# Designing a nanobody against Cmr5

The surface that the binder covers is mostly helical, with a short adjoining loop, and mixes nonpolar side chains with polar and charged ones. It belongs to Cmr5, a protein of the bacterial type III-B CRISPR/RAMP module. Every structure and every effect on binding described here comes from computation, not experiment.

Target sequence: MISQNQKRAAYALEKVKAYLYSLKSEKDKKEFKSFVAGLPAMILQNGFGLTMAFLLSKQKDSEKTKQKVAFDQIKEWVVECSEITKNYFKDTNARSNDKDFLLHINKLDQIQYRTIQQEALNLLEWIKRYAAAFVIDEGD

Starting nanobody sequence: QVQLQESGGGLVQAGGSLRLSCAASGSISSKDLMGWYRQAPGKQREFVAISFFDITLYAGSVKGRFTISRDNAKNTVYLQMNSLEPEDTAVYYCNVWIGDDSYWGQGTQVTVSA

Folding the sequences together gives this model.
């Protein structure tokens, strides 16, 4: 039986590989690695909801930003994939609407909020690990 | 570095209104996420309202009563608070994100009496 942590690892591997493969330049790959390495601290300092709003706020009409990629990966995981959190969203438009996702996070009770925050942090540990494995920085 | 200064807090009776202001020392673009948070004694700081681009989001407890707005020429964000309730009593904080960094003001006290 596959554990939830094994499912997080498989999801993160697939998504990190796919995104990095889509990038044209090594500079962009290094920027993604550095960016995701900092996301857990951002969540711990500012909270899950504010961090997700920040990531969404950086989307652009003409291009998919690294912030929007991270937003999409974390949102898809907690809304659609995680057996721990997906039921928080079952009767909502969060799956198809980013604004509704952010609004619904604000309605979670304290236990649910801490649970979804920890679930996002657990996923991000794998995203960081795979980004570090696939992207070699000059300071490595 | 950006400095934020909140103003407009005070004592008001239930059902009343207040308008909070937050002035930033540097230029704030419409793309930057700006918002209001509040903290009551002994409680965690909680989300009230945020604005970026044409998106606004409100906490369920304030939706329909509070309105966030901004004046980019003055680098100022506002929170219009109507139909105030005693449960709205808190220190209200302005927040702005520039790049990957978050900046907070020192807060302004709002007290709503029955």
């Amino acid at each position: 039986m596959i554990s939830q942590n094994q499912k997080r690892a498989a999801y993160a591997l697939e998504k990190v590989k796919a995104y990095l493969y889509s990038l044209k330049s090594e500079k962009d790959k290094k920027e993604f690695k550095s960016f995701v390495a900092g996301l857990p601290a951002m969540i711990l300092q500012n909270g899950f909801g504010l961090t997700m709003a920040f990531l969404l706020s950086k989307q652009k009409d003409s291009e998919k930003t690294k912030q929007k990629v991270a937003f999409d990966q974390i949102k898809e995981w907690v809304v659609e994939c995680s057996e721990i959190t997906k039921n928080y969203f079952k009767d909502t438009n969060a799956r198809s609407n980013d604004k509704d996702f952010l609004l619904h996070i604000n309605k979670l009770d304290q236990i649910q909020y801490r649970t979804i925050q920890q679930e996002a942090l657990n996923l991000l540990e794998w995203i960081k690990r795979y980004a570090a494995a696939f992207v070699i920085d000059e300071g490595d | 570095q950006v400095q934020l200064q909140e103003s407009g807090g005070g004592l008001v009776q239930a059902g009343g209104s207040l308008r909070l202001s937050c002035a930033a020392s540097g230029s704030i673009s419409s793309k930057d996420l700006m918002g209001w948070y509040r903290q009551a004694p002994g409680k965690q700081r909680e989300f009230v309202a945020i604005s970026f681009f044409d998106i606004t989001l409100y906490a369920g407890s304030v939706k329909g009563r509070f309105t966030i707005s901004r004046d980019n020429a003055k680098n100022t964000v506002y929170l219009q608070m109507n139909s105030l309730e005693p449960e709205d009593t808190a220190v209200y904080y302005c927040n702005v994100w520039i790049g990957d960094d978050s900046y907070w003001g020192q807060g302004t006290q709002v007290t709503v009496s029955a």

Numbering runs sequentially along each chain and follows no antibody scheme. Each design is built on and compared with the baseline, the best design so far. Mutations are always in the binder. The first baseline is the starting nanobody, which the modelling cannot place confidently on Cmr5.

Design 1. D32E lengthens an acidic side chain in CDR1, and D100L makes one in CDR3 hydrophobic. Neither aspartate has known contacts. Would the pair leave the binder binding any differently from the baseline? Prediction: Yes, more weakly. The variant also lacks a reliable placement, so no contacts explain the decline. Both mutations are dropped.

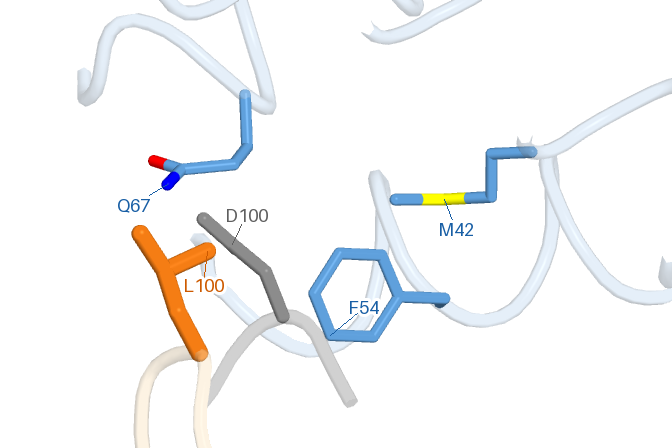
D100L near target M42, F54 and Q67, with the old side chain gray, the new one orange and target residues blue, as in all close-ups. These views use one predicted model apiece and draw its polar contacts as dashes; the text follows the consensus of the predictions, so the two can differ.

Design 2. L57I shifts a side-chain branch in CDR2, and W97F shrinks an aromatic ring in CDR3. Again, the old residues have no known contacts. Would this variant bind less well than the baseline? Prediction: No, it would bind better. A defined pose emerges, with binder I57 against target K99 and L103, and binder F97 against target M42, L50 and F54. Both plausibly bury nonpolar surface, though their contributions cannot be separated. This becomes the baseline.

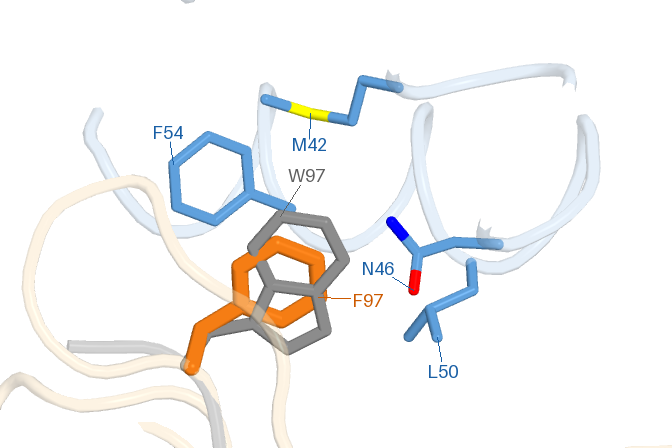
W97F beside target M42, N46, L50 and F54.

Design 3. I55F puts a ring in CDR2, where isoleucine only grazes target K99. Is it affinity-enhancing, affinity-reducing or affinity-neutral? Prediction: Affinity-reducing. The pose becomes uncertain. The ring may fit poorly in the loop as it stands, but the contacts do not show why. The baseline stays.

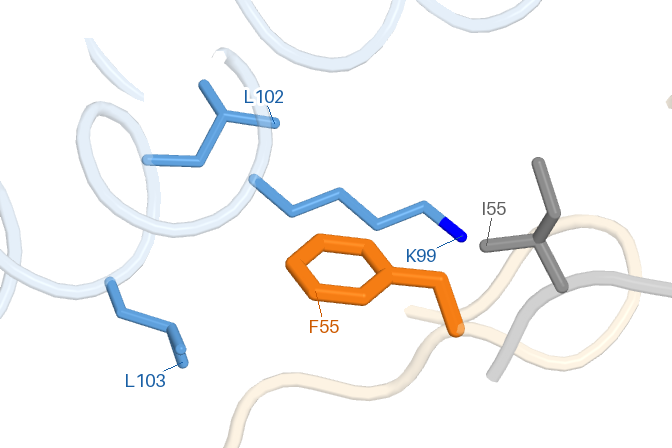
I55F beside target K99, L102 and L103.

Design 4. L33G removes a CDR1 side chain that rests on target A53, F54 and S57, while D100W replaces a CDR3 aspartate lying against target F54. Does the variant hold on more tightly? Prediction: Seemingly not; its grip loosens greatly. No dependable pose remains. Glycine gives up leucine's packing and tryptophan adds considerable bulk, so either could be responsible. Neither is kept.

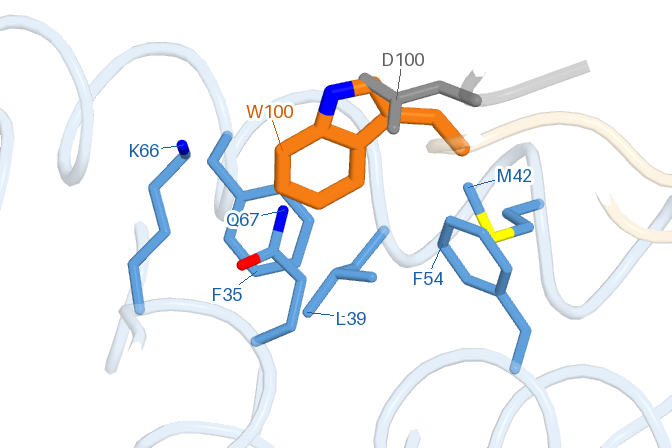
D100W, laid onto the baseline's pose, near target F35, M42, F54 and Q67.

Design 5. K31F and L33I alter CDR1, and I55N and Y58E alter CDR2. Binder L33 sits on target A53, F54 and S57, whereas K31 has no steady partner. Binder I55 and Y58 just brush target K99 and L103, respectively. Does this variant outperform the baseline? Prediction: No, it underperforms by a wide margin. The binder can no longer be placed with confidence. Reshaping position 33 or making CDR2 more polar could disturb packing, but no single cause is isolated. The baseline stands.

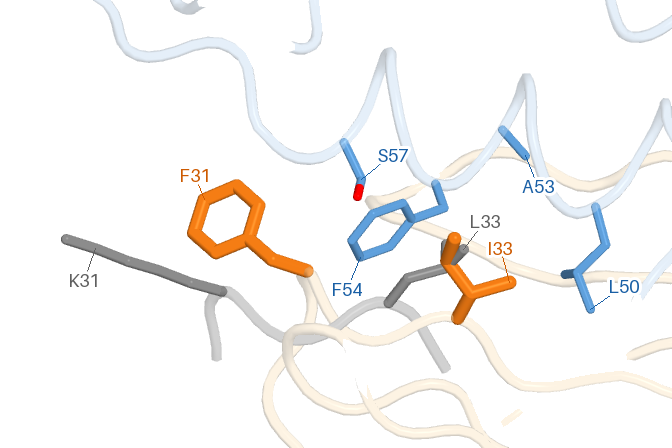
L33I and K31F, with target L50, A53, F54 and S57.

Design 6. N95Q adds a methylene to a CDR3 residue that contacts target L50. Is the result better, worse or a tie? Prediction: Worse, and by a lot. The model loses its defined pose. One possibility is that the longer side chain pushes a polar amide into nonpolar surroundings near that leucine. The mutation is discarded.

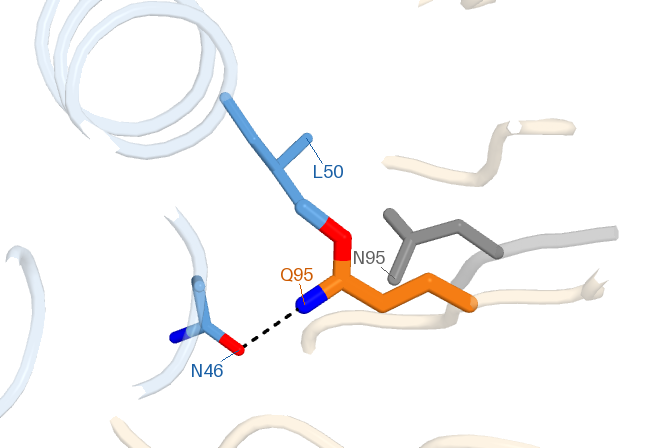
N95Q beside target N46 and L50.

Design 7. F53N and I57D both fall in CDR2. Binder F53 lightly touches target S57 and Q59, and binder I57 lies against target K99 and L103. Would binding differ from the baseline's? Prediction: Yes, it would be much weaker. No pose is well supported. Aspartate might seem a partner for the lysine, but its charge probably suits the neighboring leucine poorly. Losing the ring at 53 may also matter. Both mutations are dropped.

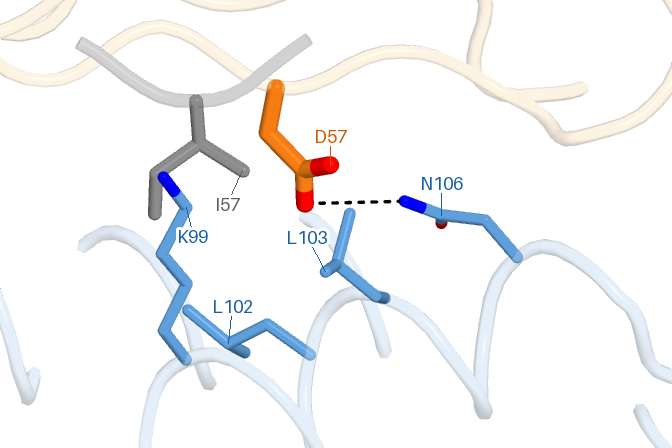
I57D beside target K99, L102, L103 and N106.

Design 8. I50Y replaces a CDR2 isoleucine that scarcely reaches target A53. Would this variant bind less well than the baseline? Prediction: No, it would bind better. The tyrosine settles against A53, whose small side chain likely leaves room for a ring. Elsewhere, binder F52 gains contact with target L102 and binder D100 hydrogen-bonds to target Q67, while binder N95 eases away from target L50. I50Y joins the baseline.

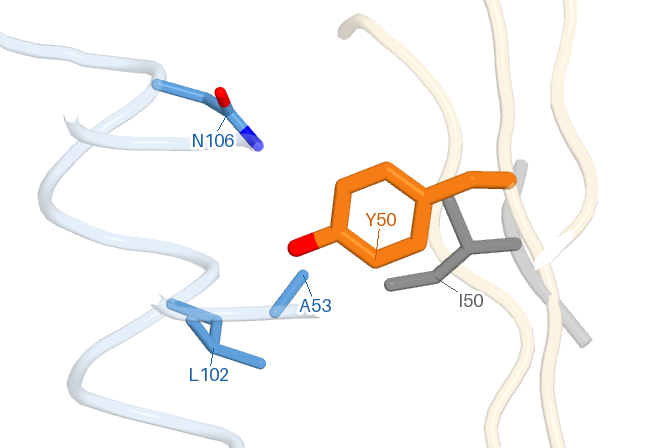
I50Y beside target A53, L102 and N106.

Design 9. D54E lengthens an acidic CDR2 residue that has no steady target contact. Does it enhance affinity, reduce it or leave it alone? Prediction: It is about affinity-neutral. Glutamate finds no lasting partner either, and the charge is unchanged, which probably explains the tie. The baseline keeps D54.

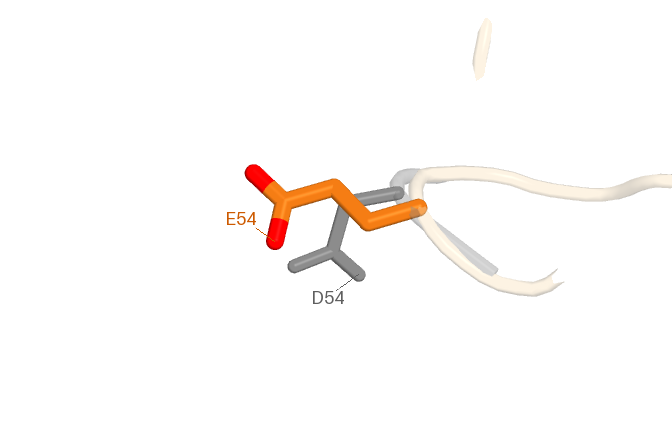
D54E, with no target residue close enough to be drawn.

Design 10. D54E now comes with I57L. Binder D54 makes no steady contact, while I57 nestles against target L102 and L103. Does this variant hold on more tightly? Prediction: Seemingly not; its grip loosens. Leucine touches both residues and also target K99, but the backbone hydrogen bond from binder G99 to target K58 disappears. Since D54E alone was neutral, I57L is the likelier cause, perhaps because its different branching shifts the binder. The pair is not kept.

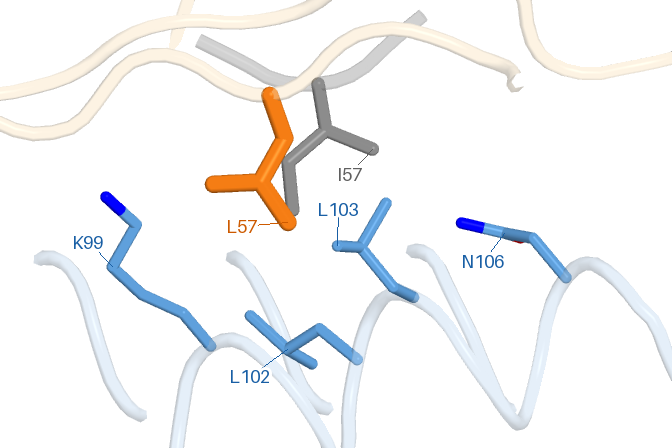
I57L beside target K99, L102, L103 and N106.

Design 11. Y50I and Y58E in CDR2 accompany F97R and S102Q in CDR3. Binder Y50 rests on target A53, Y58 has no steady partner, F97 meets target N46, L50 and F54, and S102 hydrogen-bonds to N46. Does the variant outperform the baseline? Prediction: No, it falls far short. Its placement is unreliable. It undoes the favorable tyrosine, brings charge to a largely hydrophobic patch and changes a hydrogen-bonding residue, any of which could contribute. The baseline stays.

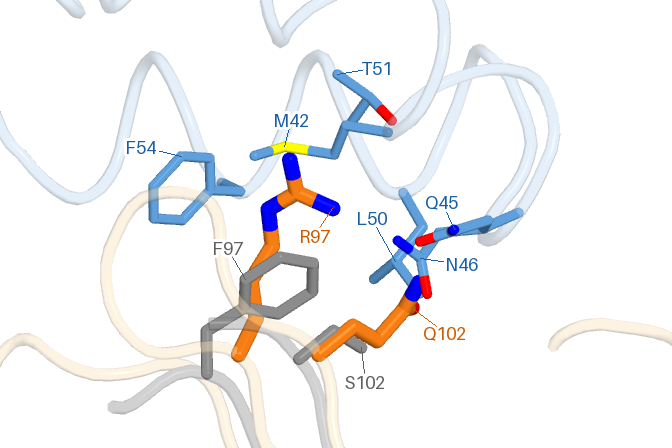
F97R and S102Q, laid onto the baseline's pose, near target M42, N46, L50 and F54.

Design 12. Y50F removes the hydroxyl from the CDR2 ring that lies on target A53. Is it better, worse or a tie? Prediction: Worse. Phenylalanine keeps the A53 contact, so the hydroxyl appears to matter. No hydrogen bond is identified for it, however, and the contacts leave the loss unexplained. Y50 is retained.

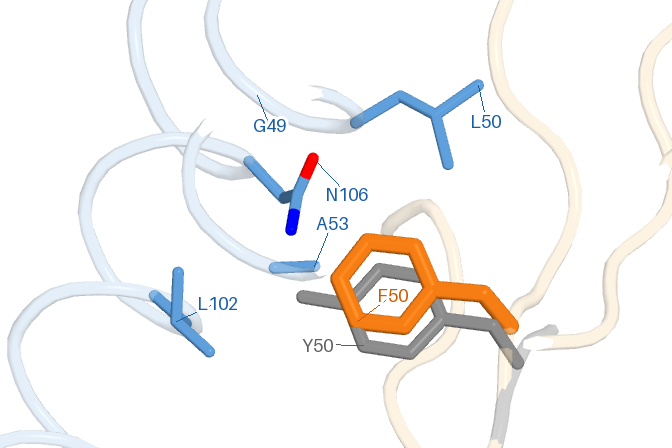
Y50F beside target G49, L50, A53, L102 and N106.

Design 13. Y50I, F53G and I55F change CDR2 residues that contact target A53, S57 and K99, respectively. F97L changes the CDR3 ring lying on target N46, L50 and F54. Would this variant bind any differently from the baseline? Prediction: Yes, far more weakly. No clear pose survives. Removing three aromatic side chains probably costs substantial packing, though the effects of the four mutations cannot be separated. None is carried forward.

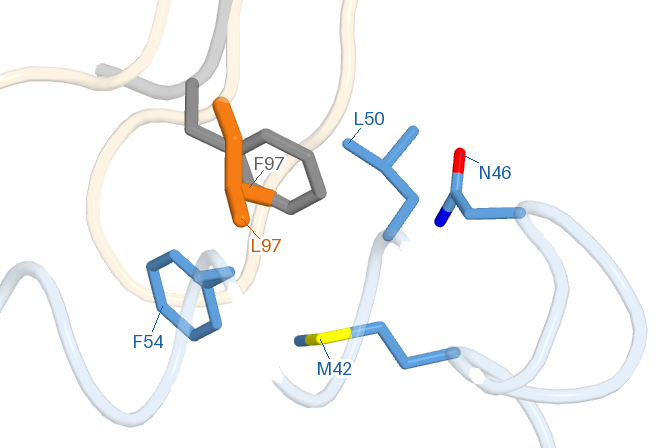
F97L, laid onto the baseline's pose, near target M42, N46, L50 and F54.

Design 14. I57F enlarges the CDR2 residue that sits against target L102 and L103. Would it bind less well than the baseline? Prediction: Yes, much less well. The ring touches both leucines and target K99, but binder F52 loses its contact with L102. The extra bulk likely displaces neighboring packing, so reaching more residues need not mean a better fit. I57 stays.

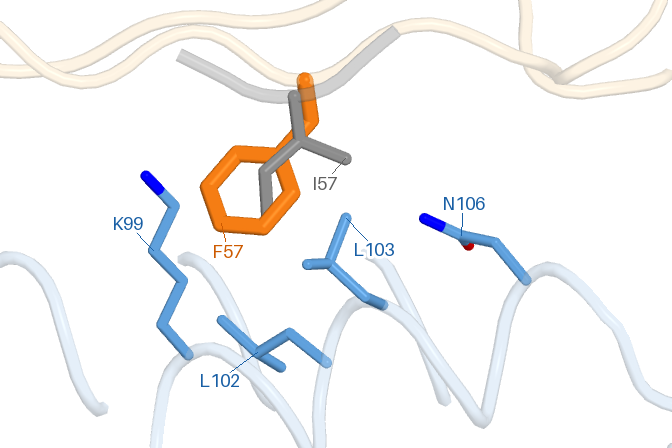
I57F beside target K99, L102, L103 and N106.

Design 15. T56D adds a negative charge at a CDR2 position with no steady target contact. Is it affinity-enhancing, affinity-reducing or affinity-neutral? Prediction: Affinity-reducing. Aspartate gains no partner, and the backbone hydrogen bond between binder G99 and target K58 is lost. The effect seems indirect, possibly through loop shape. The baseline is unchanged.

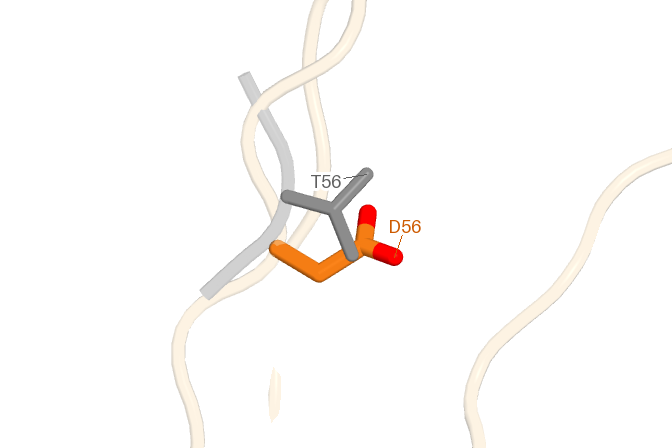
T56D, with no target residue near enough to be shown.

Design 16. F52S, D54E and I55F alter CDR2, and N95F alters CDR3. Binder F52 covers target A53, L56, S57 and L102, while D54 has no steady partner. Binder I55 contacts target K99, and N95 grazes target L50. Does the variant hold on more tightly? Prediction: Seemingly yes, and by a large margin. Binder S52 only brushes S57, while F55 spreads over A53, L56, S57, K99 and L102, and F95 presses on L50. Binder E54 meets target S57 and Q59, despite the like charge of target D61 nearby. Binder K31 gains a backbone hydrogen bond to target K58 as G99 loses one. Binder L33 trades target L50 for S57, Q44 reaches target Q110, and D100 leaves target F54. Shrinking position 52 plausibly frees space for F55, which would explain why I55F fared poorly alone, but no mutation can be credited individually. All four enter the baseline.

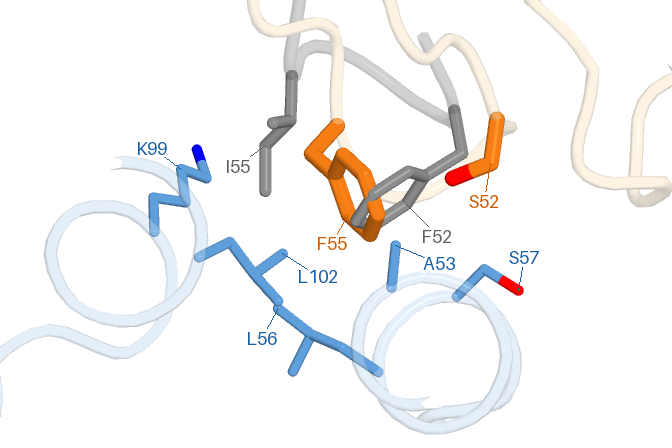
I55F and F52S, with target A53, L56, S57, K99 and L102.

Design 17. F97L replaces the CDR3 ring that contacts target M42, N46, L50 and F54. Does this variant outperform the baseline? Prediction: No, it underperforms. Leucine keeps L50 and F54 but misses M42 and N46, and binder D100 also loses M42. The smaller side chain apparently covers too little of this patch. F97 is retained.

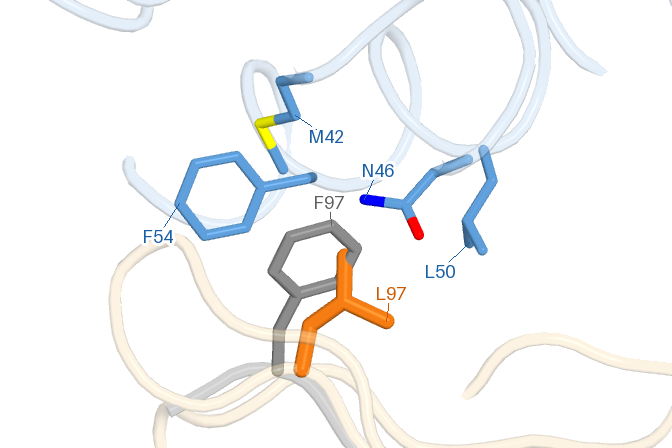
F97L beside target M42, N46, L50 and F54.

Design 18. K31W, D32W, Y50H and S102T span all three CDRs. Binder K31 hydrogen-bonds through its backbone to target K58, which D32 lightly touches. Binder Y50 lies on target L50 and A53, and S102 hydrogen-bonds to target N46. Is the variant better, worse or a tie? Prediction: Far worse. The pose is no longer trustworthy. Two tryptophans may distort CDR1, and histidine offers less nonpolar surface than tyrosine, but the cause is not isolated. The baseline stands.

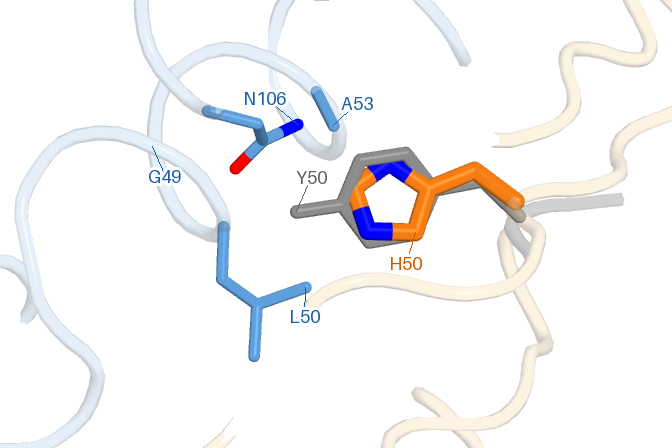
Y50H beside target G49, L50, A53 and N106.

Design 16 is the best overall, with a confidently modelled interface and far better predicted binding than the start. It carries I50Y, F52S, D54E, I55F, L57I, N95F and W97F.

Final nanobody sequence: QVQLQESGGGLVQAGGSLRLSCAASGSISSKDLMGWYRQAPGKQREFVAYSSFEFTIYAGSVKGRFTISRDNAKNTVYLQMNSLEPEDTAVYYCFVFIGDDSYWGQGTQVTVSA

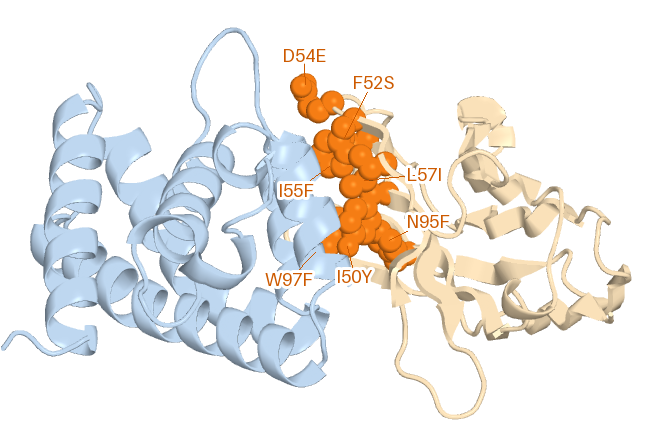
The final complex, with the target pale blue, the binder pale orange and side chains that differ from the start as orange spheres.

The predictions favor a binder that covers two neighboring hydrophobic areas of Cmr5. The first centers on target L50, with M42 and F54 alongside. Phenylalanine at binder 97 spans it better than leucine, while binder F95 and framework residues Y37 and W104 also gather around L50.

The second runs from target A53, L56 and S57 to K99, L102 and L103. Here the predictions favor tyrosine at binder 50 over isoleucine or phenylalanine, and compact, beta-branched isoleucine at 57. Phenylalanine at 55 is favored only in the combination that includes a small serine at 52. Binder L33 links the two areas. Around them, the model has hydrogen bonds from binder S102 to target N46 and from the binder K31 backbone to target K58, plus framework contacts from F47 to target N106 and from Q44 to target Q110.

The predictions argue against extra bulk at binder 57, glutamine at 95 and aspartate at 56. Charge at 57 or 97 and replacements for L33 also look unfavorable, though these appear only alongside other mutations. Overall, the computed preference is for closely fitted nonpolar and aromatic side chains, each chosen with its neighbors in mind.